# Minibinder substitutions against acireductone dioxygenase

The target is acireductone dioxygenase from *Alcanivorax borkumensis*.

Target sequence: MHSELKVFSDQAPGRVEQHLTDKAAMARVLASAGIRYEQWQANQALSDDPQQDEVIQAYQADIDRLIADEGYQTVDVVSMVPDHPEKTAFRQKFLEEHRHSEDEVRFFVEGQGLFTLHINGKVYEVLCSKGDLISVPANTPHWFDMGPEPRFVAIRLFNNPDGWVANFTGSDIAQQFNRLA

Starting binder sequence: GAAEERAASRLFLRVYGYLKRDEFREERREVRDEIAAVGDDEDAAVRIALDLFTEATRRVVGRDLTRSEERRFRRLLRKMLKEAFFILFFPFQ

Predicted starting complex, target first:
Amino acid sequence: MHSELKVFSDQAPGRVEQHLTDKAAMARVLASAGIRYEQWQANQALSDDPQQDEVIQAYQADIDRLIADEGYQTVDVVSMVPDHPEKTAFRQKFLEEHRHSEDEVRFFVEGQGLFTLHINGKVYEVLCSKGDLISVPANTPHWFDMGPEPRFVAIRLFNNPDGWVANFTGSDIAQQFNRLA
Amino acid sequence: GAAEERAASRLFLRVYGYLKRDEFREERREVRDEIAAVGDDEDAAVRIALDLFTEATRRVVGRDLTRSEERRFRRLLRKMLKEAFFILFFPFQ
């Protein structure tokens, strides 16, 4: 399971400007765009389709550290499995460009997901995998692709329920960029 | 004011975190089904979700919502039920 960054001009979706697989290099490029990207230890055993309390208990020390260091108010867990009957509908919904009024932190403890961020004329396709922590800055247009056979577990931390609410831009720009296969 | 709204938002997050506990999985599923059953009636869906949050508030803080808290909860729930991330409130069974 790997992580990957591809950077594009928003005017040239077929032309990759940068392609990185080294996580330290990815972190430097993403930091220059204002995107937090870090590696955390995703080393706790989980059942195949874990319930929220199982995940939180397993990662309680990491969650407590993020709360203490960053001031987050609450946590939840988002998970998907490939046999979810609404997976296609949810995939399509998350693929629409949107933004949130608050920063969002996501820590992948299982699986992967493709975060694509549209910043200052650039598009950053960030394939997150197990151990990756990413923060999408407030008011940053972005979309998320869970793939056609989604299997992931991510811990989210946030300060304000308004950060949960997607404000859709109405743009179809996401249709021009890569999908998670 | 702004201070009251921030405090109501913090209470909302506490109540949400409480409701996400695995022991309430069946109650969440029942409410999800009730919300689905009212179709496009947004006001009915918000009322059903708000009833859940009102009862949960009693369990969490031992009191009813104030009128200003109720208004803030209603606005937040309306946005959440409308805006794509509803699955994050009612996780996959």
């Amino acid at each position: 399971m790997h992580s990957e960054l591809k950077v594009f001009s928003d005017q040239a979706p077929g032309r990759v400007e940068q392609h990185l697989t080294d996580k330290a290099a990815m972190a430097r490029v993403l930091a220059s765009a204002g995107i937090r990207y870090e590696q955390w230890q995703a080393n706790q055993a989980l059942s195949d389709d874990p319930q929220q309390d199982e995940v939180i208990q397993a990662y309680q020390a990491d969650i407590d550290r993020l709360i203490a260091d960053e001031g987050y108010q609450t946590v939840d867990v988002v998970s998907m499995v490939p046999d979810h009957p609404e997976k296609t509908a949810f995939r399509q919904k998350f693929l629409e460009e949107h933004r949130h009024s608050e920063d969002e932190v996501r820590f992948f403890v299982e699986g992967q997901g493709l975060f694509t961020l549209h910043i200052n004329g650039k598009v950053y396709e960030v394939l997150c995998s197990k151990g990756d922590l990413i923060s999408v800055p407030a008011n940053t247009p972005h979309w998320f692709d869970m793939g056609p056979e989604p299997r992931f577990v991510a811990i989210r931390l946030f300060n304000n329920p308004d950060g949960w609410v997607a404000n859709f831009t109405g743009s179809d720009i996401a249709q021009q960029f890569n999908r998670l296969a | 004011g702004a201070a009251e709204e921030r405090a109501a938002s913090r209470l909302f997050l506490r109540v949400y975190g409480y409701l996400k506990r695995d022991e309430f999985r069946e109650e969440r599923r029942e409410v999800r089904d009730e919300i689905a059953a009212v179709g496009d009636d947004e006001d009915a869906a918000v009322r059903i979700a708000l009833d859940l949050f009102t009862e949960a508030t009693r369990r969490v803080v031992g009191r009813d919502l104030t009128r200003s808290e109720e208004r803030r909860f209603r606005r937040l729930l309306r946005k959440m039920l409308k805006e794509a991330f509803f699955i994050l409130f009612f996780p996959f069974q």

All structures and binding effects here are computed predictions that experiments would have to confirm.

## Serine 9 to alanine, lysine 20 to arginine

This mutant probably reduces predicted binding relative to the starting sequence, which remains the parent. Both substitutions lie in binder helix 1, one removing a hydroxyl and the other enlarging a positive group. Neither design can be placed reliably on the target, so contacts offer no explanation.

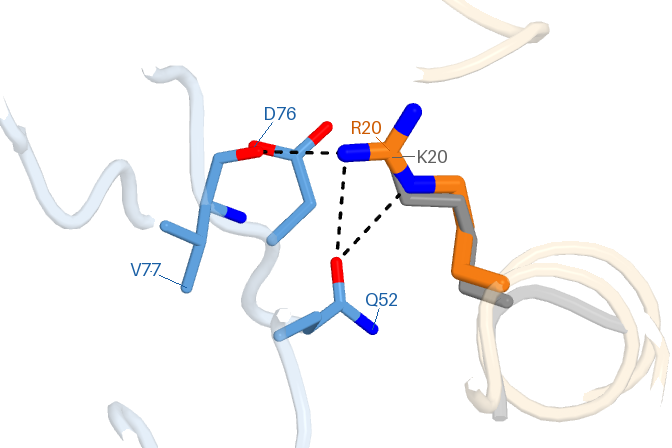
Lysine 20 to arginine, with the old side chain gray, the new one orange, and target Gln52, Asp76 and Val77 blue. Each close-up shows one of several predicted models, with close polar atoms joined by dashes; the text counts only contacts that most of the models share.

## Methionine 80 to leucine, glutamate 83 to serine, phenylalanine 92 to tyrosine

Under these substitutions, the predicted interface becomes far stronger, and the mutant becomes the parent sequence. The binder now has a well-defined placement. Its Leu80, in helix 4, packs against target Trp164. In the following loop, Ser83 grazes target Lys93 and Trp164, while Tyr92 rests on target Pro85. Leucine against tryptophan is a plausible hydrophobic anchor, though its effect is not isolated.

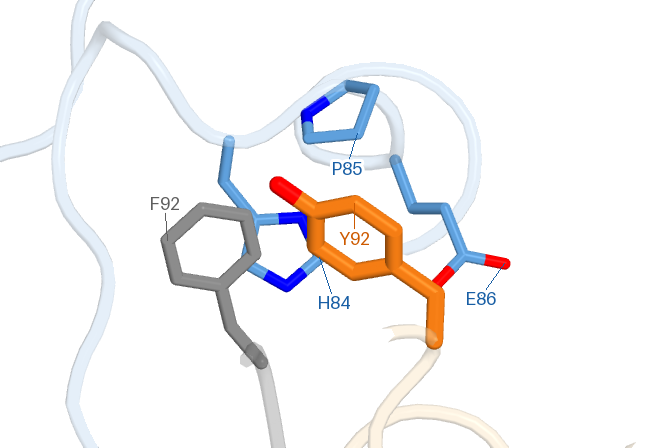
Phenylalanine 92 to tyrosine near target His84, Pro85 and Glu86, with the old binder overlaid on the new pose.

## Glutamate 23 to arginine, phenylalanine 85 to asparagine

Relative to the parent sequence, these loop substitutions make a better predicted binder, and both are kept. Binder Asn85 retains phenylalanine's contact with target Trp164 and adds a hydrogen bond to target Arg156, which may explain the gain. Binder position 23 only brushes target Asp53 either way, although arginine better complements its charge.

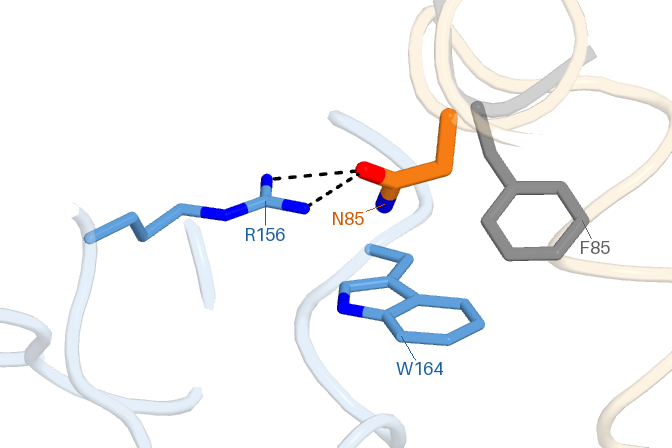
Phenylalanine 85 to asparagine beside target Arg156 and Trp164.

## Lysine 20 to histidine, alanine 84 to lysine

This pair is expected to lower affinity sharply and is dropped. The mutant has no dependable placement. In the parent sequence, Lys20 forms a salt bridge with target Asp76 and hydrogen bonds with target Gln52 and Val77, which a shorter, mostly neutral histidine may not reproduce. Binder Ala84 nestles against target Phe90, Lys93 and Phe94, where lysine could be crowded or repelled.

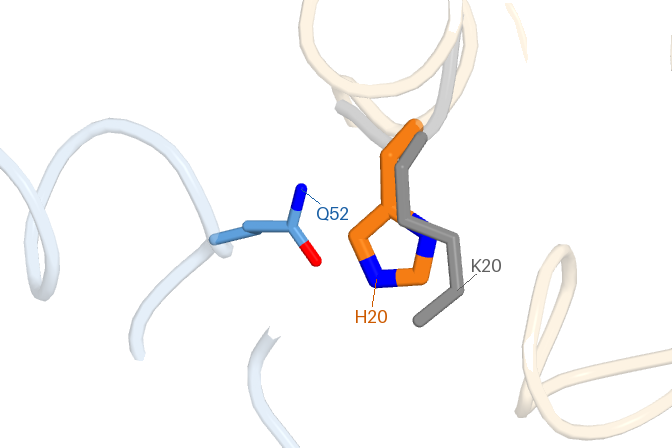
Lysine 20 to histidine near target Gln52, with the old binder overlaid on the new pose.

## Arginine 10 to tyrosine, lysine 82 to tyrosine

The change is about neutral for predicted binding, and the parent sequence stays. In binder helix 1, Tyr10 trades arginine's hydrogen bond to target Gln73 for packing against it. In helix 4, Tyr82 gives up only a glancing contact with target Lys93.

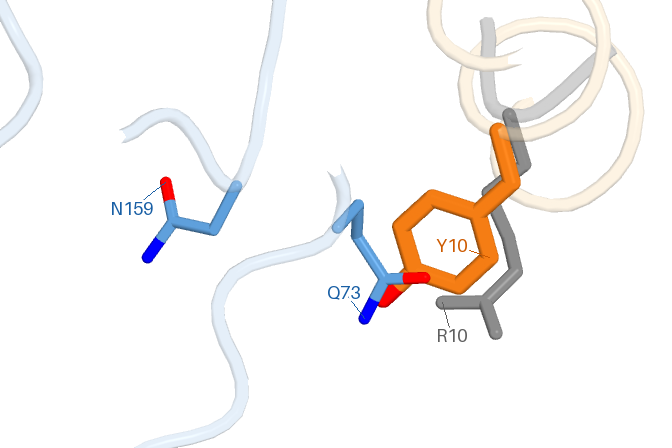
Arginine 10 to tyrosine beside target Gln73 and Asn159.

## Aspartate 22 to asparagine, lysine 79 to isoleucine, tyrosine 92 to tryptophan

This mutant reduces predicted binding and is not kept. Binder loop residue Asn22 loses aspartate's hydrogen bonds to the backbone of target Gln52 and Asp53. In helix 4, Ile79 packs against target Trp164 and Val165 but forfeits lysine's salt bridge to target Asp162. These losses may outweigh the new hydrogen bond from binder Trp92 to target His84.

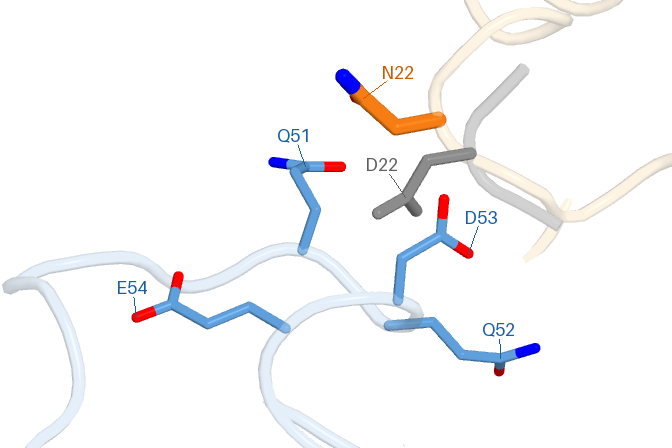
Aspartate 22 to asparagine beside target Gln51, Gln52 and Asp53.

## Alanine 2 to glutamate, serine 83 to glutamine, isoleucine 87 to valine

With these substitutions, the modelled interface becomes slightly weaker, so the parent sequence stands. Binder position 2 makes no lasting contact either way. Position 83 moves from target Trp164 to Val165 and the Ala166 backbone. The smaller Val87 meets target Val78 instead of Glu86, Ala89 and Phe90. The cost may be indirect, as binder Lys20 and Arg32 each lose a polar contact.

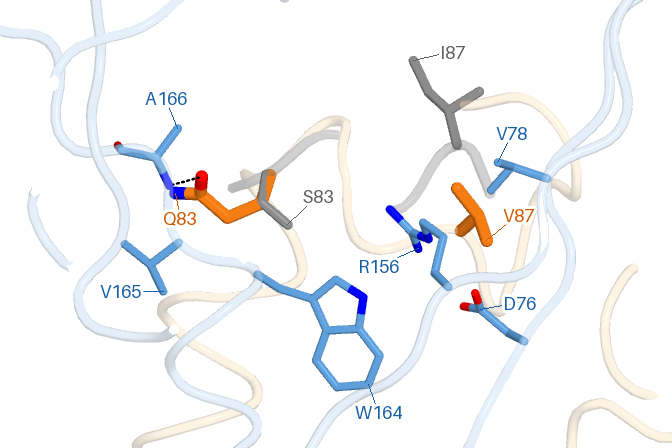
Isoleucine 87 to valine and serine 83 to glutamine near target Val78, Val165 and Ala166, with the old binder overlaid on the new pose.

## Aspartate 22 to asparagine, leucine 76 to tyrosine

Compared with the parent sequence, this pair makes a poorer predicted binder and is dropped. Binder Asn22 again lacks aspartate's hydrogen bonds to the target backbone. In helix 4, the bulkier Tyr76 keeps leucine's contact with target Pro161 but not Asp162, which also loses its salt bridge to binder Arg72. Either site could be responsible.

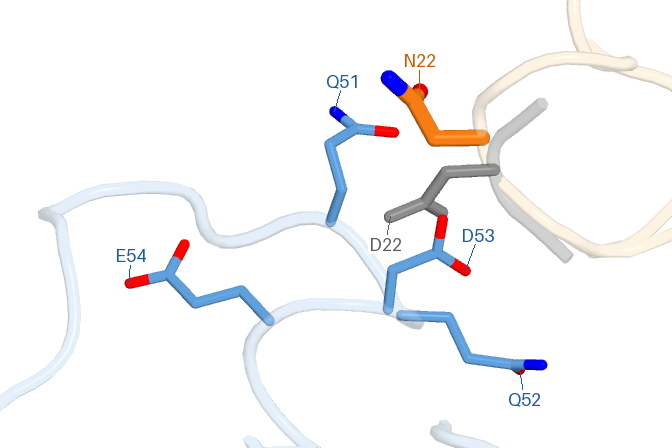
Aspartate 22 to asparagine with target Gln51 through Glu54.

## Aspartate 22 to serine, arginine 72 to tyrosine, leucine 88 to phenylalanine

These substitutions are expected to lower affinity, and none is kept. Binder Ser22 hydrogen bonds to target Gln51 and Asp53 without reproducing aspartate's hold on the backbone. In helix 4, neutral Tyr72 loses the salt bridge to target Asp162. Loop residue Phe88 keeps target Val78 and exchanges Phe90 for Met80, Phe94 and Phe152, but this broader hydrophobic packing apparently does not compensate.

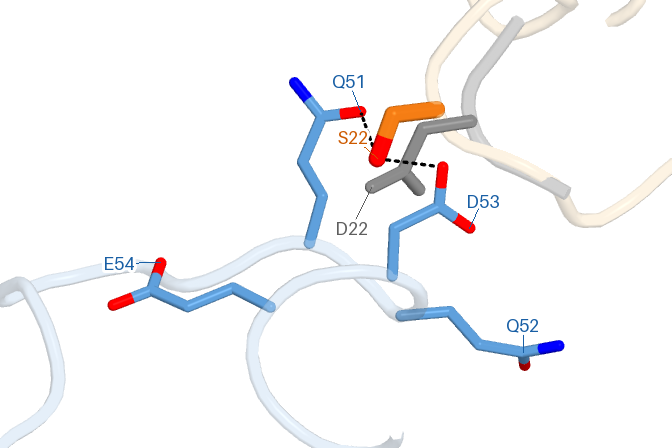
Aspartate 22 to serine beside target Gln51, Gln52 and Asp53.

## Isoleucine 87 to asparagine, tyrosine 92 to leucine

The change hurts predicted binding, leaving the parent sequence in place. Binder Asn87 gains a hydrogen bond to target Glu86 but leaves Ala89 and sets a polar amide against Phe90, a ring likely better suited to isoleucine. Binder Leu92 packs against target Glu86, which tyrosine only skims.

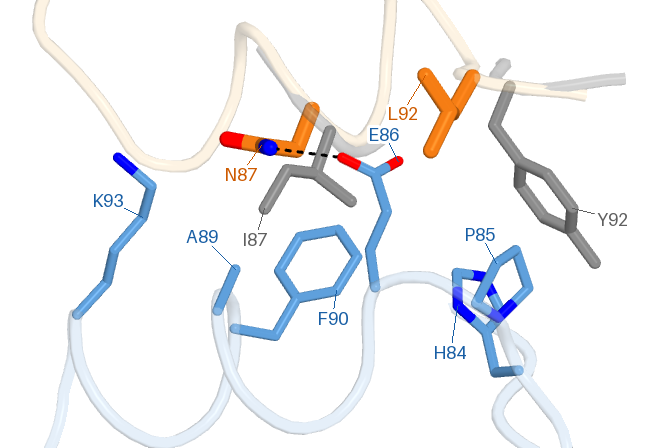
Isoleucine 87 to asparagine and tyrosine 92 to leucine near target Pro85, Glu86, Ala89 and Phe90.

## Serine 83 to glutamate, alanine 84 to proline

This mutant improves predicted binding and becomes the parent sequence. The binder shifts on the target. Its Glu83, the starting residue restored, exchanges serine's contact with target Trp164 for Val165 and a hydrogen bond to the Ala166 backbone. Binder Pro84 stays against target Lys93 and Phe94 but leaves Phe90. Glutamine at 83 makes the same contacts in a slightly weaker mutant, so loop stiffening by proline may contribute, though neither substitution is tested alone.

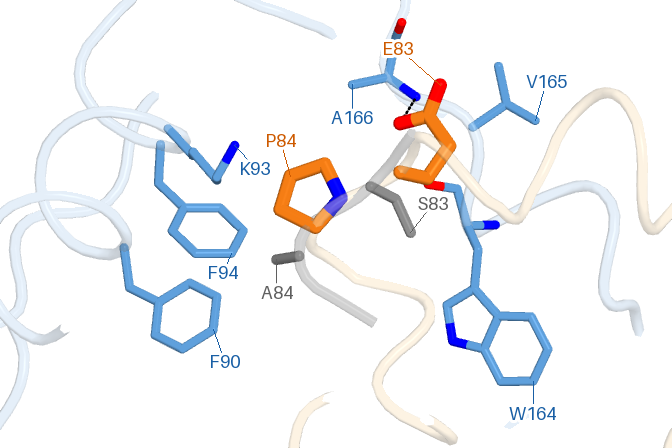
Alanine 84 to proline and serine 83 to glutamate near target Lys93, Phe94, Val165 and Ala166.

## Phenylalanine 24 to histidine, tyrosine 92 to aspartate

Under this pair, the predicted interface becomes slightly stronger, and both are carried forward. Binder loop position 24 has no persistent contact either way. Asp92 merely grazes target Gln51, giving up tyrosine's packing against target Val78, Ser79, Met80 and Phe90. That does not explain the gain, which may arise nearby: binder Phe90 now meets target Met80 and His84, and binder Ile87 reaches target Arg156.

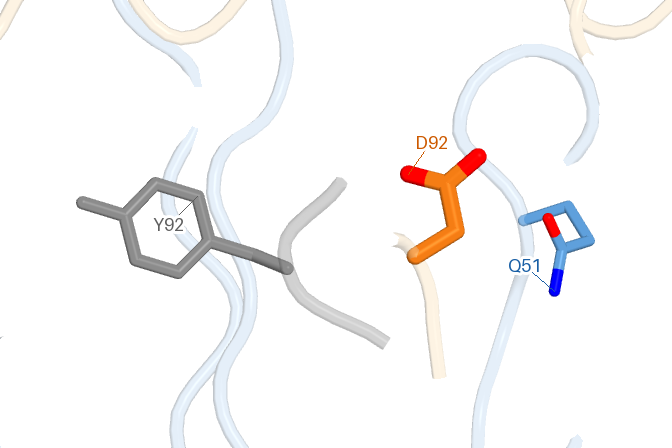
Tyrosine 92 to aspartate near target Gln51, with the old binder overlaid on the new pose.

## Glutamate 83 to aspartate, glutamine 93 to serine

Relative to the parent sequence, these shorter side chains make a poorer predicted binder and are dropped. Binder position 83 still meets target Val165 and Ala166, and terminal position 93 still meets target His84, so their own contacts give no reason. Elsewhere, binder Leu13 and Phe86 lose packing against target Phe158 and Trp164, respectively, which may matter.

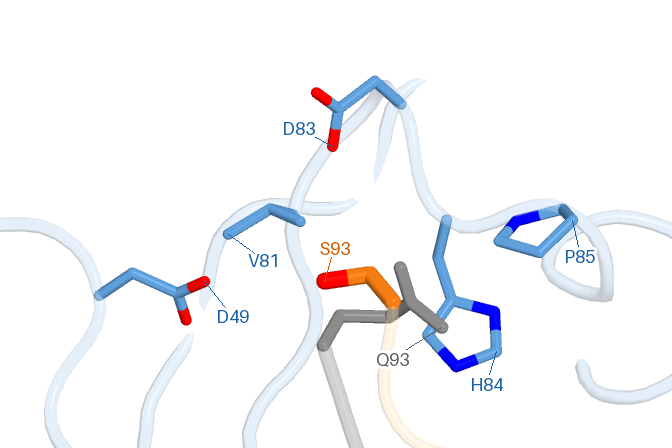
Glutamine 93 to serine near target Val81, His84 and Pro85.

## Glycine 17 to tyrosine, arginine 72 to glycine, proline 84 to tyrosine

These substitutions are expected to lower affinity greatly, and the parent sequence stays. The mutant cannot be positioned with confidence. Large rings may not fit where binder Gly17, in helix 1, brushes target Thr74, or where Pro84 meets target Lys93 and Phe94. Glycine at 72 cannot form the salt bridge to target Asp162 and may loosen helix 4.

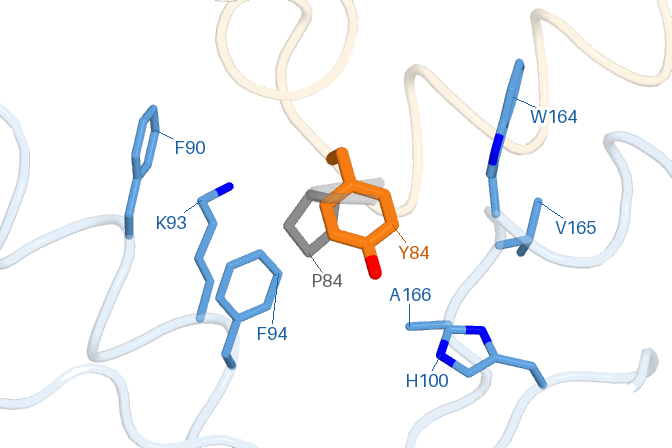
Proline 84 to tyrosine near target Phe90, Lys93 and Phe94.

## Arginine 21 to asparagine, arginine 72 to tyrosine, isoleucine 87 to asparagine

The change severely hurts predicted binding and is not kept. Binder loop residue Asn21 replaces a salt bridge to target Asp53 with a hydrogen bond and packing, while Tyr72 loses the bridge to target Asp162. Binder Asn87 trades packing against target Val78 and Arg156 for a hydrogen bond to the Val77 backbone. Losing charge pairing and hydrophobic contact together plausibly explains the large drop.

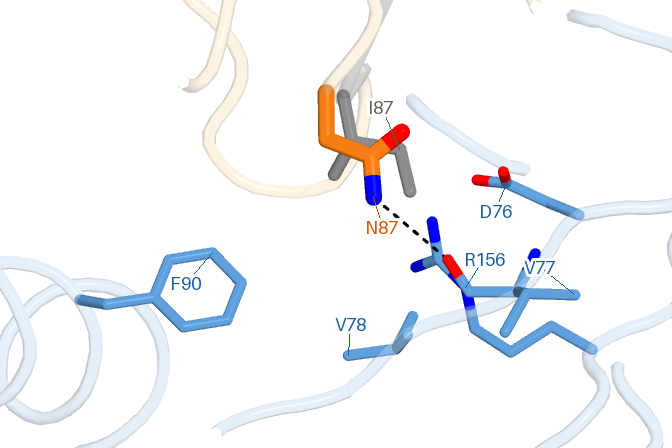
Isoleucine 87 to asparagine near target Val77, Val78 and Arg156.

## The best predicted design

The best design overall is the mutant that introduces phenylalanine 24 to histidine and tyrosine 92 to aspartate. It differs from the start at Arg23, His24, Leu80, Pro84, Asn85 and Asp92, and is predicted to bind far better, with a confidently modelled interface.

Final binder sequence: GAAEERAASRLFLRVYGYLKRDRHREERREVRDEIAAVGDDEDAAVRIALDLFTEATRRVVGRDLTRSEERRFRRLLRKLLKEPNFILFFPDQ

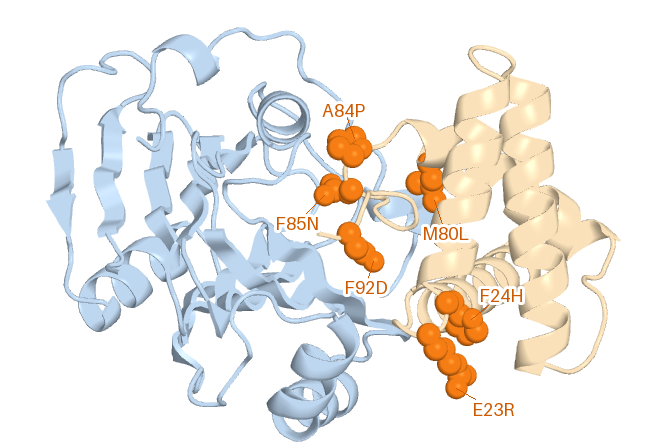
The final complex, with the target pale blue, the binder pale orange and side chains that differ from the start as orange spheres.

## What the target wants from a binder

The predictions favor hydrophobic packing around target Pro161 and Trp164, supplied by binder Phe12, Leu13, Tyr16, Leu76, Leu80 and Phe86. They also favor positive side chains facing the target's acids: binder Lys20 at target Asp76, Arg21 at Asp53, Arg32 at Glu86, and Arg72 and Lys79 at Asp162. Aspartate appears preferred at binder position 22 despite nearby target Asp53, probably because it hydrogen bonds to the backbone.

In the binder's terminal loop, the favored combination is Glu83 reaching target Ala166, compact Pro84 against target Phe94, polar Asn85 bonding to target His100 and Arg156, and hydrophobic Ile87 on target Val78.

Every mutant combines substitutions, so individual preferences are inferences. The predictions argue against bulky residues at binder position 84, asparagine at 87, replacing Lys20 or Asp22, and removing the positive charges facing target Asp162.